Substitutions in a nanobody against a Celeribacter I78 family protein

The target is a peptidase inhibitor I78 family protein from Celeribacter.

Target sequence: MLSLSACKENAPNVTENTPPAEETCAAALITPLIGEPQSALDALMVPEPLRIILPGMTVTMDHRPERTNIEVDDTGRISRVWCG

Starting nanobody, numbered sequentially along the chain: QVQLVESGGGLVQAGDSLRLSCAASGRTSSRYSMGWFRQALGKEREFVAVILGSGGSTYYTDSVKGRFTISRDNAKNTVYLQMNSLKPEDTAVYYCARESDDSFGPPGSEEGYDYWGQGTQVTVSS

The two are predicted to dock like this:
Amino acid sequence: MLSLSACKENAPNVTENTPPAEETCAAALITPLIGEPQSALDALMVPEPLRIILPGMTVTMDHRPERTNIEVDDTGRISRVWCG
Amino acid sequence: QVQLVESGGGLVQAGDSLRLSCAASGRTSSRYSMGWFRQALGKEREFVAVILGSGGSTYYTDSVKGRFTISRDNAKNTVYLQMNSLKPEDTAVYYCARESDDSFGPPGSEEGYDYWGQGTQVTVSS
């Protein structure tokens, strides 16, 4: 009477265009790219709302849970990603 | 070992300005992001501002936008918080903190900060 055969789901390969259903924004799609050049985002269609934070910018943390924030450091690499 | 020492707090009137300073010493450098947090009596400590070590981007909590400015002098290992148009709601102990270089989450999360100062009191009377 074992009925556990369907409790797992195979995550497909990381799909650049589909955020996981449980997060409030698309941050999990970008987390694997931390350390990569900003251009790595060109292959993705990151859902709006999206804020890309470049060196020298002034940013207000006005906390919008659905917004994906992607920080780029002064070497041109993705350094941080979060919802807010 | 890193030491952070805040100064510049005091008692002021609403509408006044203050500048806080945070002197960093020890095994640290300009590559580390530096932030300010504050804790009002009876409240949880909240993020105020951070200046990134890489690229110099600055982040602010919404309630201080346009009134507070964070800056740094890397030659002096010192971070400043210029606080203009102070309100009674800004009354708090202000803490300087250093963000670790392996923090990848929200800039205002306390969990990303590995060294903290002892705080300086700012009191704004109405």
């Amino acid at each position: 009477m074992l009925s556990l055969s369907a409790c797992k789901e195979n995550a497909p390969n990381v799909t650049e265009n589909t955020p996981p259903a449980e997060e409030t924004c698309a941050a999990a799609l970008i987390t694997p790219l931390i350390g990569e050049p900003q251009s790595a985002l060109d292959a993705l269609m990151v859902p709006e709302p999206l804020r890309i934070i470049l060196p020298g910018m002034t940013v207000t943390m006005d906390h919008r849970p659905e917004r994906t924030n992607i920080e780029v450091d002064d070497t041109g690499r993705i350094s941080r990603v979060w919802c807010g | 070992q890193v030491q952070l020492v805040e100064s510049g707090g005091g008692l002021v009137q609403a509408g006044d300005s203050l500048r806080l300073s945070c002197a960093a010493s020890g095994r640290t450098s300009s590559r580390y992001s530096m932030g300010w947090f504050r804790q009002a009596l009876g409240k949880e400590r909240e993020f105020v501002a951070v200046i990134l070590g890489s690229g110099g981007s600055t982040y602010y909590t919404d309630s201080v936008k346009g009134r507070f400015t964070i800056s740094r002098d890397n030659a002096k290992n010192t971070v400043y918080l210029q606080m203009n148009s102070l309100k009674p709601e800004d009354t708090a102990v202000y803490y300087c903190a250093r963000e670790s270089d392996d923090s990848f989450g929200p800039p205002g999360s306390e969990e990303g900060y590995d060294y903290w100062g002892q705080g300086t009191q700012v009191t704004v009377s109405s």

All structures and changes in binding described here are computed predictions, not measurements.

1. Problem: Binder T58, in CDR2, pairs its backbone with target M57 and V59 and hydrogen-bonds to the target's own T58. Does T58F undermine what the starting design does well? Solution: No, it is predicted to keep pace, and the parent stays. The bond to target T58 goes, the backbone pairing survives, and binder F47 now meets target M61. The backbone probably matters more here than the side chain.

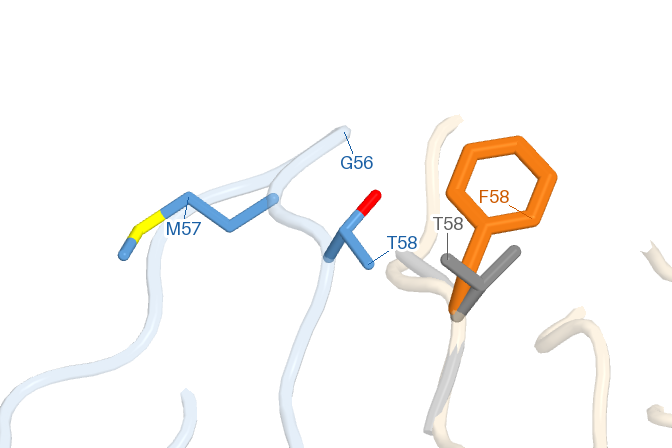
T58F beside target G56, M57 and T58, with the old side chain gray, the new one orange and target residues blue. Dashes in these pictures mark polar contacts in a single prediction; the description keeps to bonds found in a majority of the models.

2. Problem: Binder P106, in CDR3, rests against target W82. Is the P106D mutant expected to keep, gain or lose binding? Solution: It is likely to gain binding, and it becomes the parent. D106 still touches W82, and binder F47 meets target M61, although that contact brought no benefit with T58F. The contacts leave the gain unexplained; a negative charge may suit a loop that binds target R80.

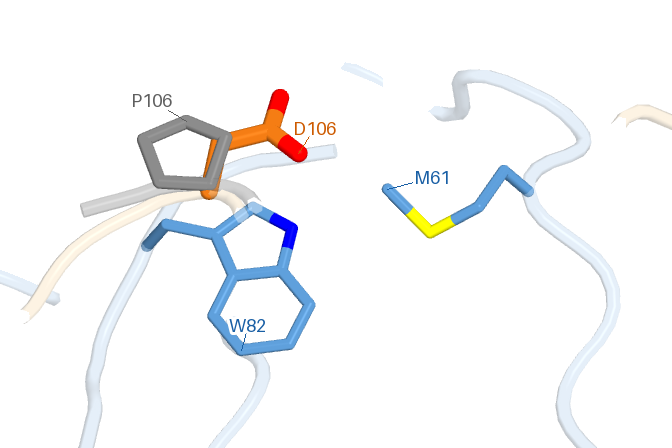
P106D with target M61 and W82.

3. Problem: Binder S57, in CDR2, hydrogen-bonds to the backbone of target L54 and G56. Describe the change in predicted affinity resulting from S57E. Solution: Predicted affinity falls sharply. Glutamate lies against target L54 and P55 but makes neither bond, and it approaches target E71, which loses its contact with binder L52. Lost hydrogen bonds and repulsion between the two acids are the likely causes.

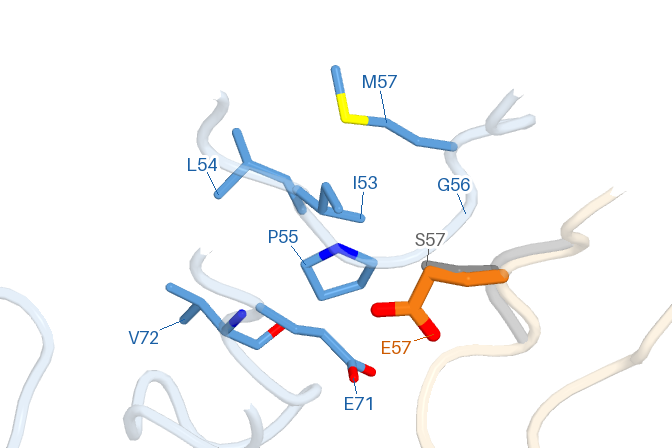
S57E among target L54, P55, G56 and E71.

4. Problem: Binder F104, in CDR3, contacts target I34 and shares a backbone hydrogen bond with target V81. Does F104Y undermine the parent's binding? Solution: No, the prediction has it keeping pace, and F104 is retained. Tyrosine preserves both interactions, which suggests that the shared ring and backbone do the work while the hydroxyl adds little.

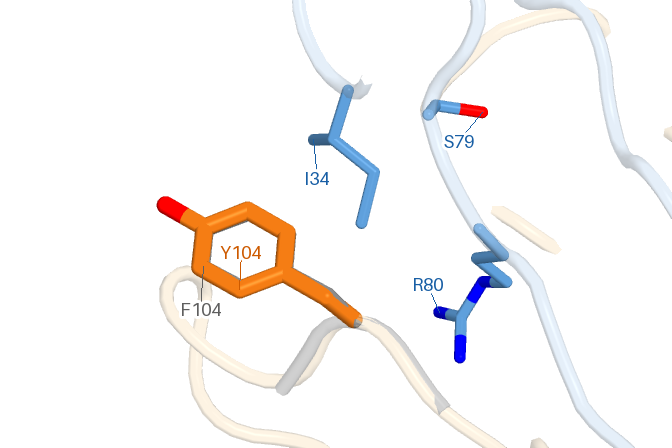
F104Y near target I34, S79 and R80.

5. Problem: Binder G55, in CDR2, hydrogen-bonds through its backbone to target G56 and D74. Should we expect G55W to keep, gain or lose binding? Solution: It is likely to lose binding. Tryptophan keeps the G56 bond and touches target P55, D73 and D74, but drops the bond to D74. Elsewhere, binder S54, S57 and D62 gain contacts with target D74, M57 and D62, respectively. These additions apparently cannot repay the cost of fitting a bulky residue into this turn.

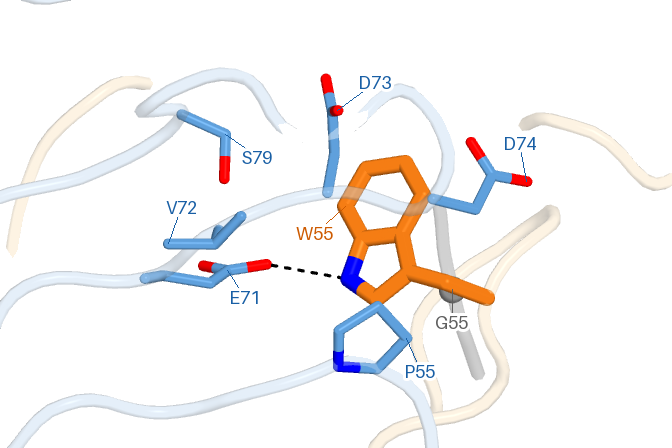
G55W with target P55, D73 and D74.

6. Problem: The parent still has G55, bonded to target G56 and D74. How does predicted affinity change with G55E? Solution: It falls. Glutamate retains the G56 bond, loses the D74 bond, touches target D73 and sits near target E71. Repulsion may contribute, but uncharged tryptophan also fares worse, so size is a plausible common cause.

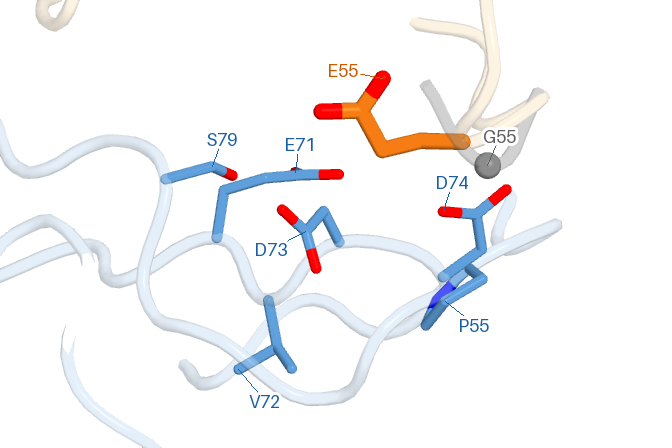
G55E near target E71, D73 and D74.

7. Problem: Binder Y59, in CDR2, nestles among target I53, V59, M61 and W82. Does Y59R undermine what the parent does well? Solution: Yes, it is predicted to undermine binding severely. The mutant cannot be placed reliably on the target, so its contacts are unknown. A flexible, charged side chain is presumably a poor replacement for an aromatic ring on this hydrophobic patch.

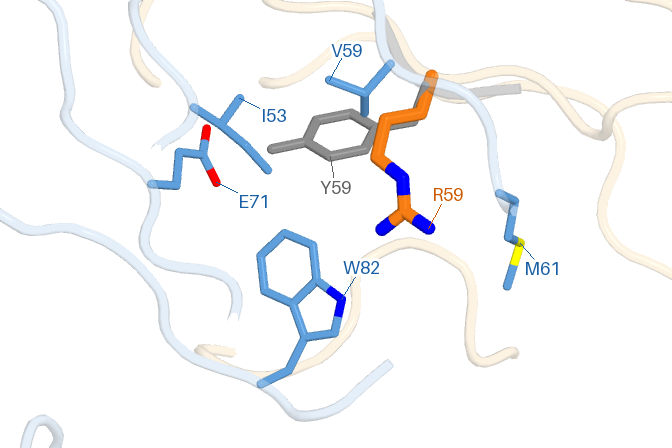
Y59R with target I53, V59, M61, E71 and W82.

8. Problem: Binder S57 holds the backbone of target L54 and G56 by hydrogen bonds. Is S57T expected to keep, gain or lose binding? Solution: A gain is predicted, and the parent becomes S57T/P106D. Threonine makes the same bonds, so no new contact accounts for the improvement. Its branched side chain may steady the hydroxyl in a useful orientation.

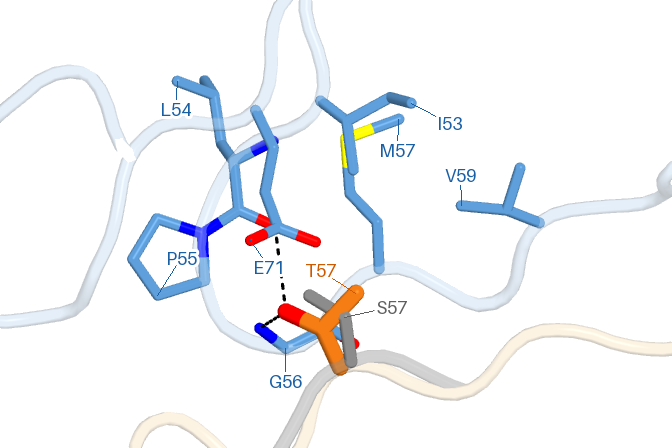
S57T among target I53, L54, G56 and M57.

9. Problem: Binder T58 bonds to target T58 and pairs with the backbone of target M57 and V59. Describe the effect of T58S on predicted affinity. Solution: Predicted affinity holds steady, and the parent is unchanged. Like phenylalanine, serine keeps the pairing and gives up the bond to target T58. That two such different residues are tolerated suggests this side-chain bond is dispensable.

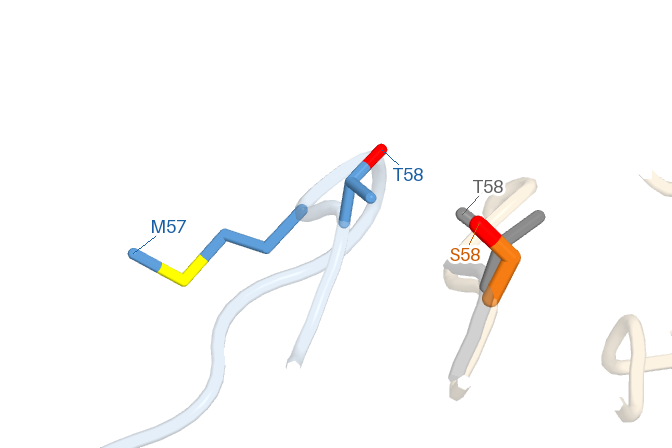
T58S beside target M57 and T58.

10. Problem: Binder T57 now supplies the bonds to the backbone of target L54 and G56. Does T57P undermine the parent's hold? Solution: Yes, modelled binding weakens. Proline touches target I53, M57 and E71 but forms neither bond, and binder L52 loses contact with E71. Together with S57E, this points to a need for a small hydroxyl-bearing residue that packing alone does not meet.

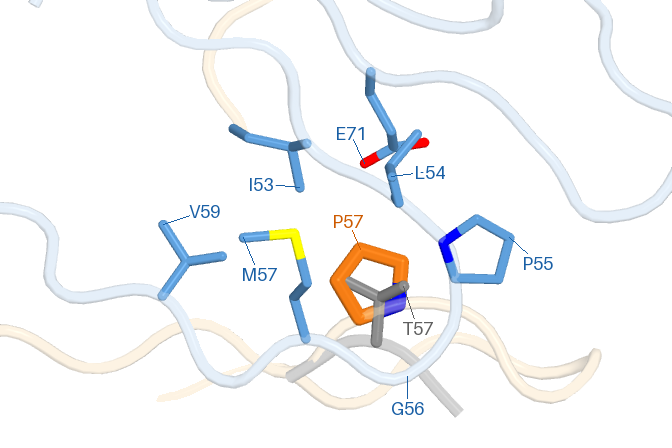
T57P with target I53, L54, G56, M57 and E71.

11. Problem: Binder F104 still lies against target I34 and bonds to the backbone of target V81. With T57 now in the parent, would F104Y keep, gain or lose binding? Solution: It is likely to keep it, and again it is not carried forward. Both interactions persist, so the two aromatic residues appear interchangeable in either background.

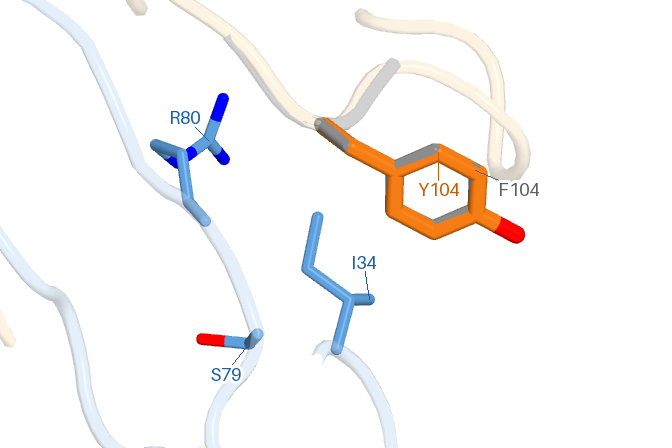
F104Y beside target I34, S79 and R80.

12. Problem: Binder Y59 contacts target I53, V59, M61 and W82, and in this parent also hydrogen-bonds to target E71. What does Y59W do to predicted affinity? Solution: It falls steeply. Tryptophan keeps the hydrophobic partners and reaches target R51, but loses the E71 bond. Binder S54 gains contacts with target E71 and D73, and binder T57 with target M57. An aromatic ring alone seems insufficient; tyrosine's size and hydroxyl may both matter.

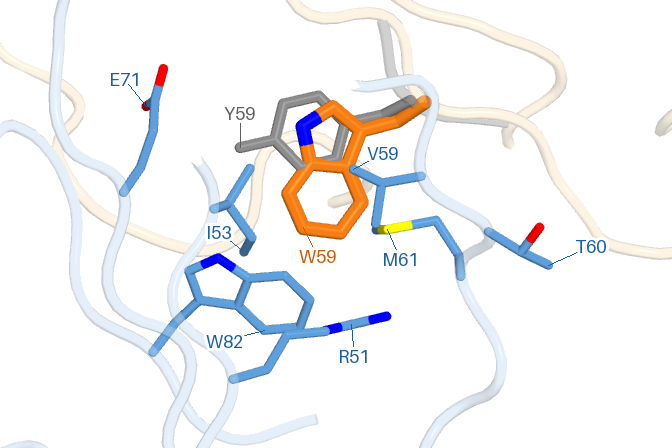
Y59W among target R51, I53, V59, M61, E71 and W82.

13. Problem: Binder G55 uses its backbone to bond with target G56 and D74. Does G55A undermine what the parent achieves? Solution: No, it is expected to keep pace, and glycine stays. Alanine touches target P55 and keeps the G56 bond, while the D74 bond and binder T57's bond to target L54 disappear. Losing the D74 bond is thus tolerable, which supports bulk as the trouble with tryptophan and glutamate.

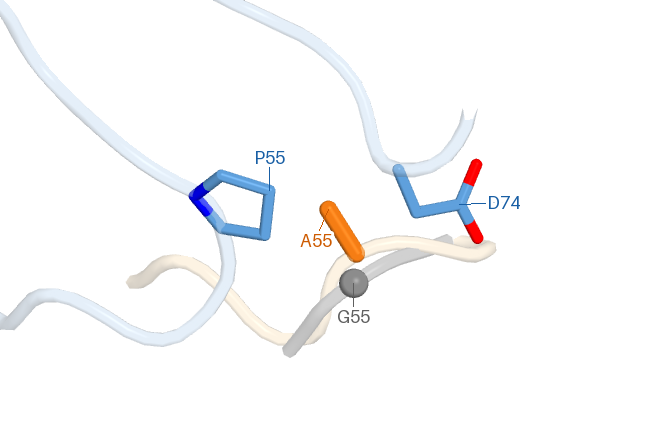
G55A with target P55 and D74.

14. Problem: Binder Y59 covers target I53, V59, M61 and W82 and bonds to target E71. Is Y59P expected to keep, gain or lose binding? Solution: A large loss is predicted. Proline reaches only V59 and M61. Binder L52 parts from E71 and binder T57 loses its bond to target G56, although binder S54 picks up target E71, D73 and D74. Proline probably leaves the patch partly bare and disturbs the neighbouring backbone.

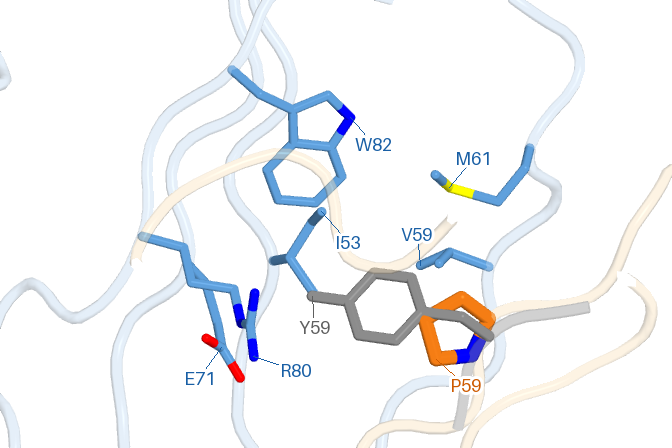
Y59P near target I53, V59, M61, E71 and W82.

15. Problem: Binder D106 sits against target W82. Describe the change in predicted affinity resulting from D106L. Solution: Predicted affinity drops greatly. Leucine still touches W82, but binder F104 loses target I34 and V81, and binder G105 loses its backbone bond to target R80. Unlike proline or aspartate, leucine seems to shift CDR3 away from the shape those contacts require.

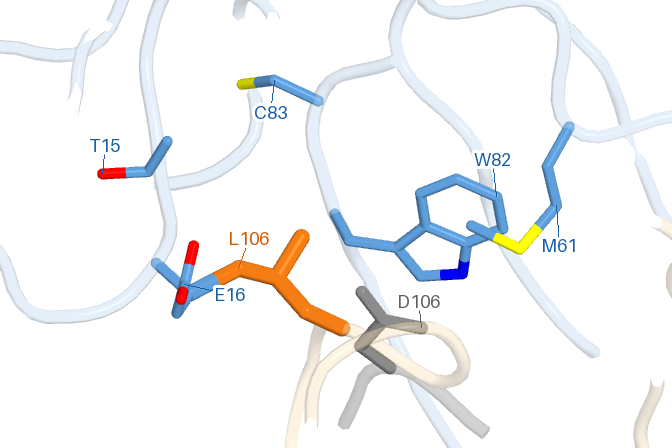
D106L with target M61, W82 and C83.

16. Problem: Binder G55 retains its backbone bonds to target G56 and D74. Does G55H undermine what the parent does well? Solution: Yes, predicted binding declines. Histidine leans on target P55, D73 and D74 but makes neither bond, and binder L52 no longer touches target E71. Once more, a large side chain appears to distort the turn.

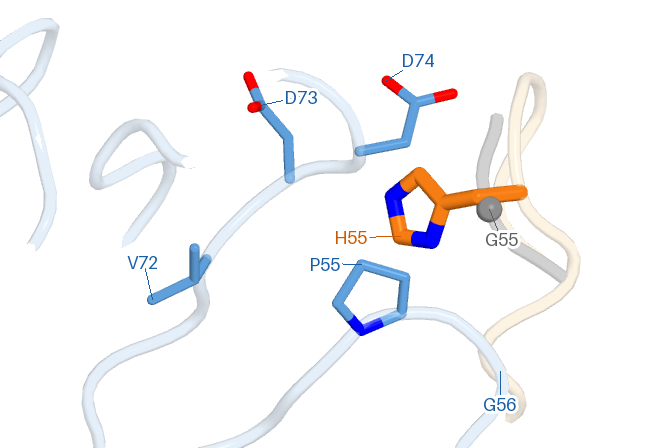
G55H among target P55, G56, D73 and D74.

The best design overall is S57T/P106D, which is predicted to bind far better than the starting nanobody.

Final sequence: QVQLVESGGGLVQAGDSLRLSCAASGRTSSRYSMGWFRQALGKEREFVAVILGSGGTTYYTDSVKGRFTISRDNAKNTVYLQMNSLKPEDTAVYYCARESDDSFGDPGSEEGYDYWGQGTQVTVSS

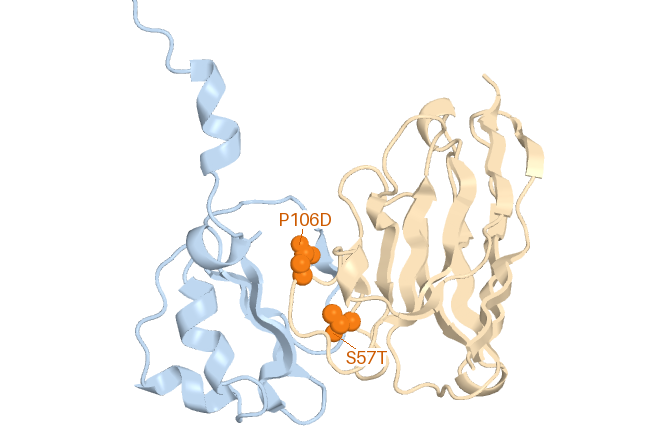
The final complex, with the target pale blue, the binder pale orange and the side chains of S57T/P106D as orange spheres.

The predictions favor a binder whose residues 58 and 60 pair backbone to backbone with target M57, V59 and M61, with some freedom in the side chain at 58. Binder position 59 is best left as tyrosine, covering target I53, V59, M61 and W82 and bonding to target E71. Binder position 57 wants a small hydroxyl-bearing residue, preferably threonine, for the backbone of target L54 and G56, and position 55 wants glycine or alanine.

In CDR3, the models favor aspartate at 106 beside target W82 and accept phenylalanine or tyrosine at 104 against target I34. Binder E99 forms a salt bridge with target R80, and binder P107 lies against target M61, R80 and W82, though neither position is tested by substitution. The predictions argue against large residues at binder position 55, glutamate or proline at 57, arginine, tryptophan or proline at 59, and leucine at 106, even where the substitution adds contacts.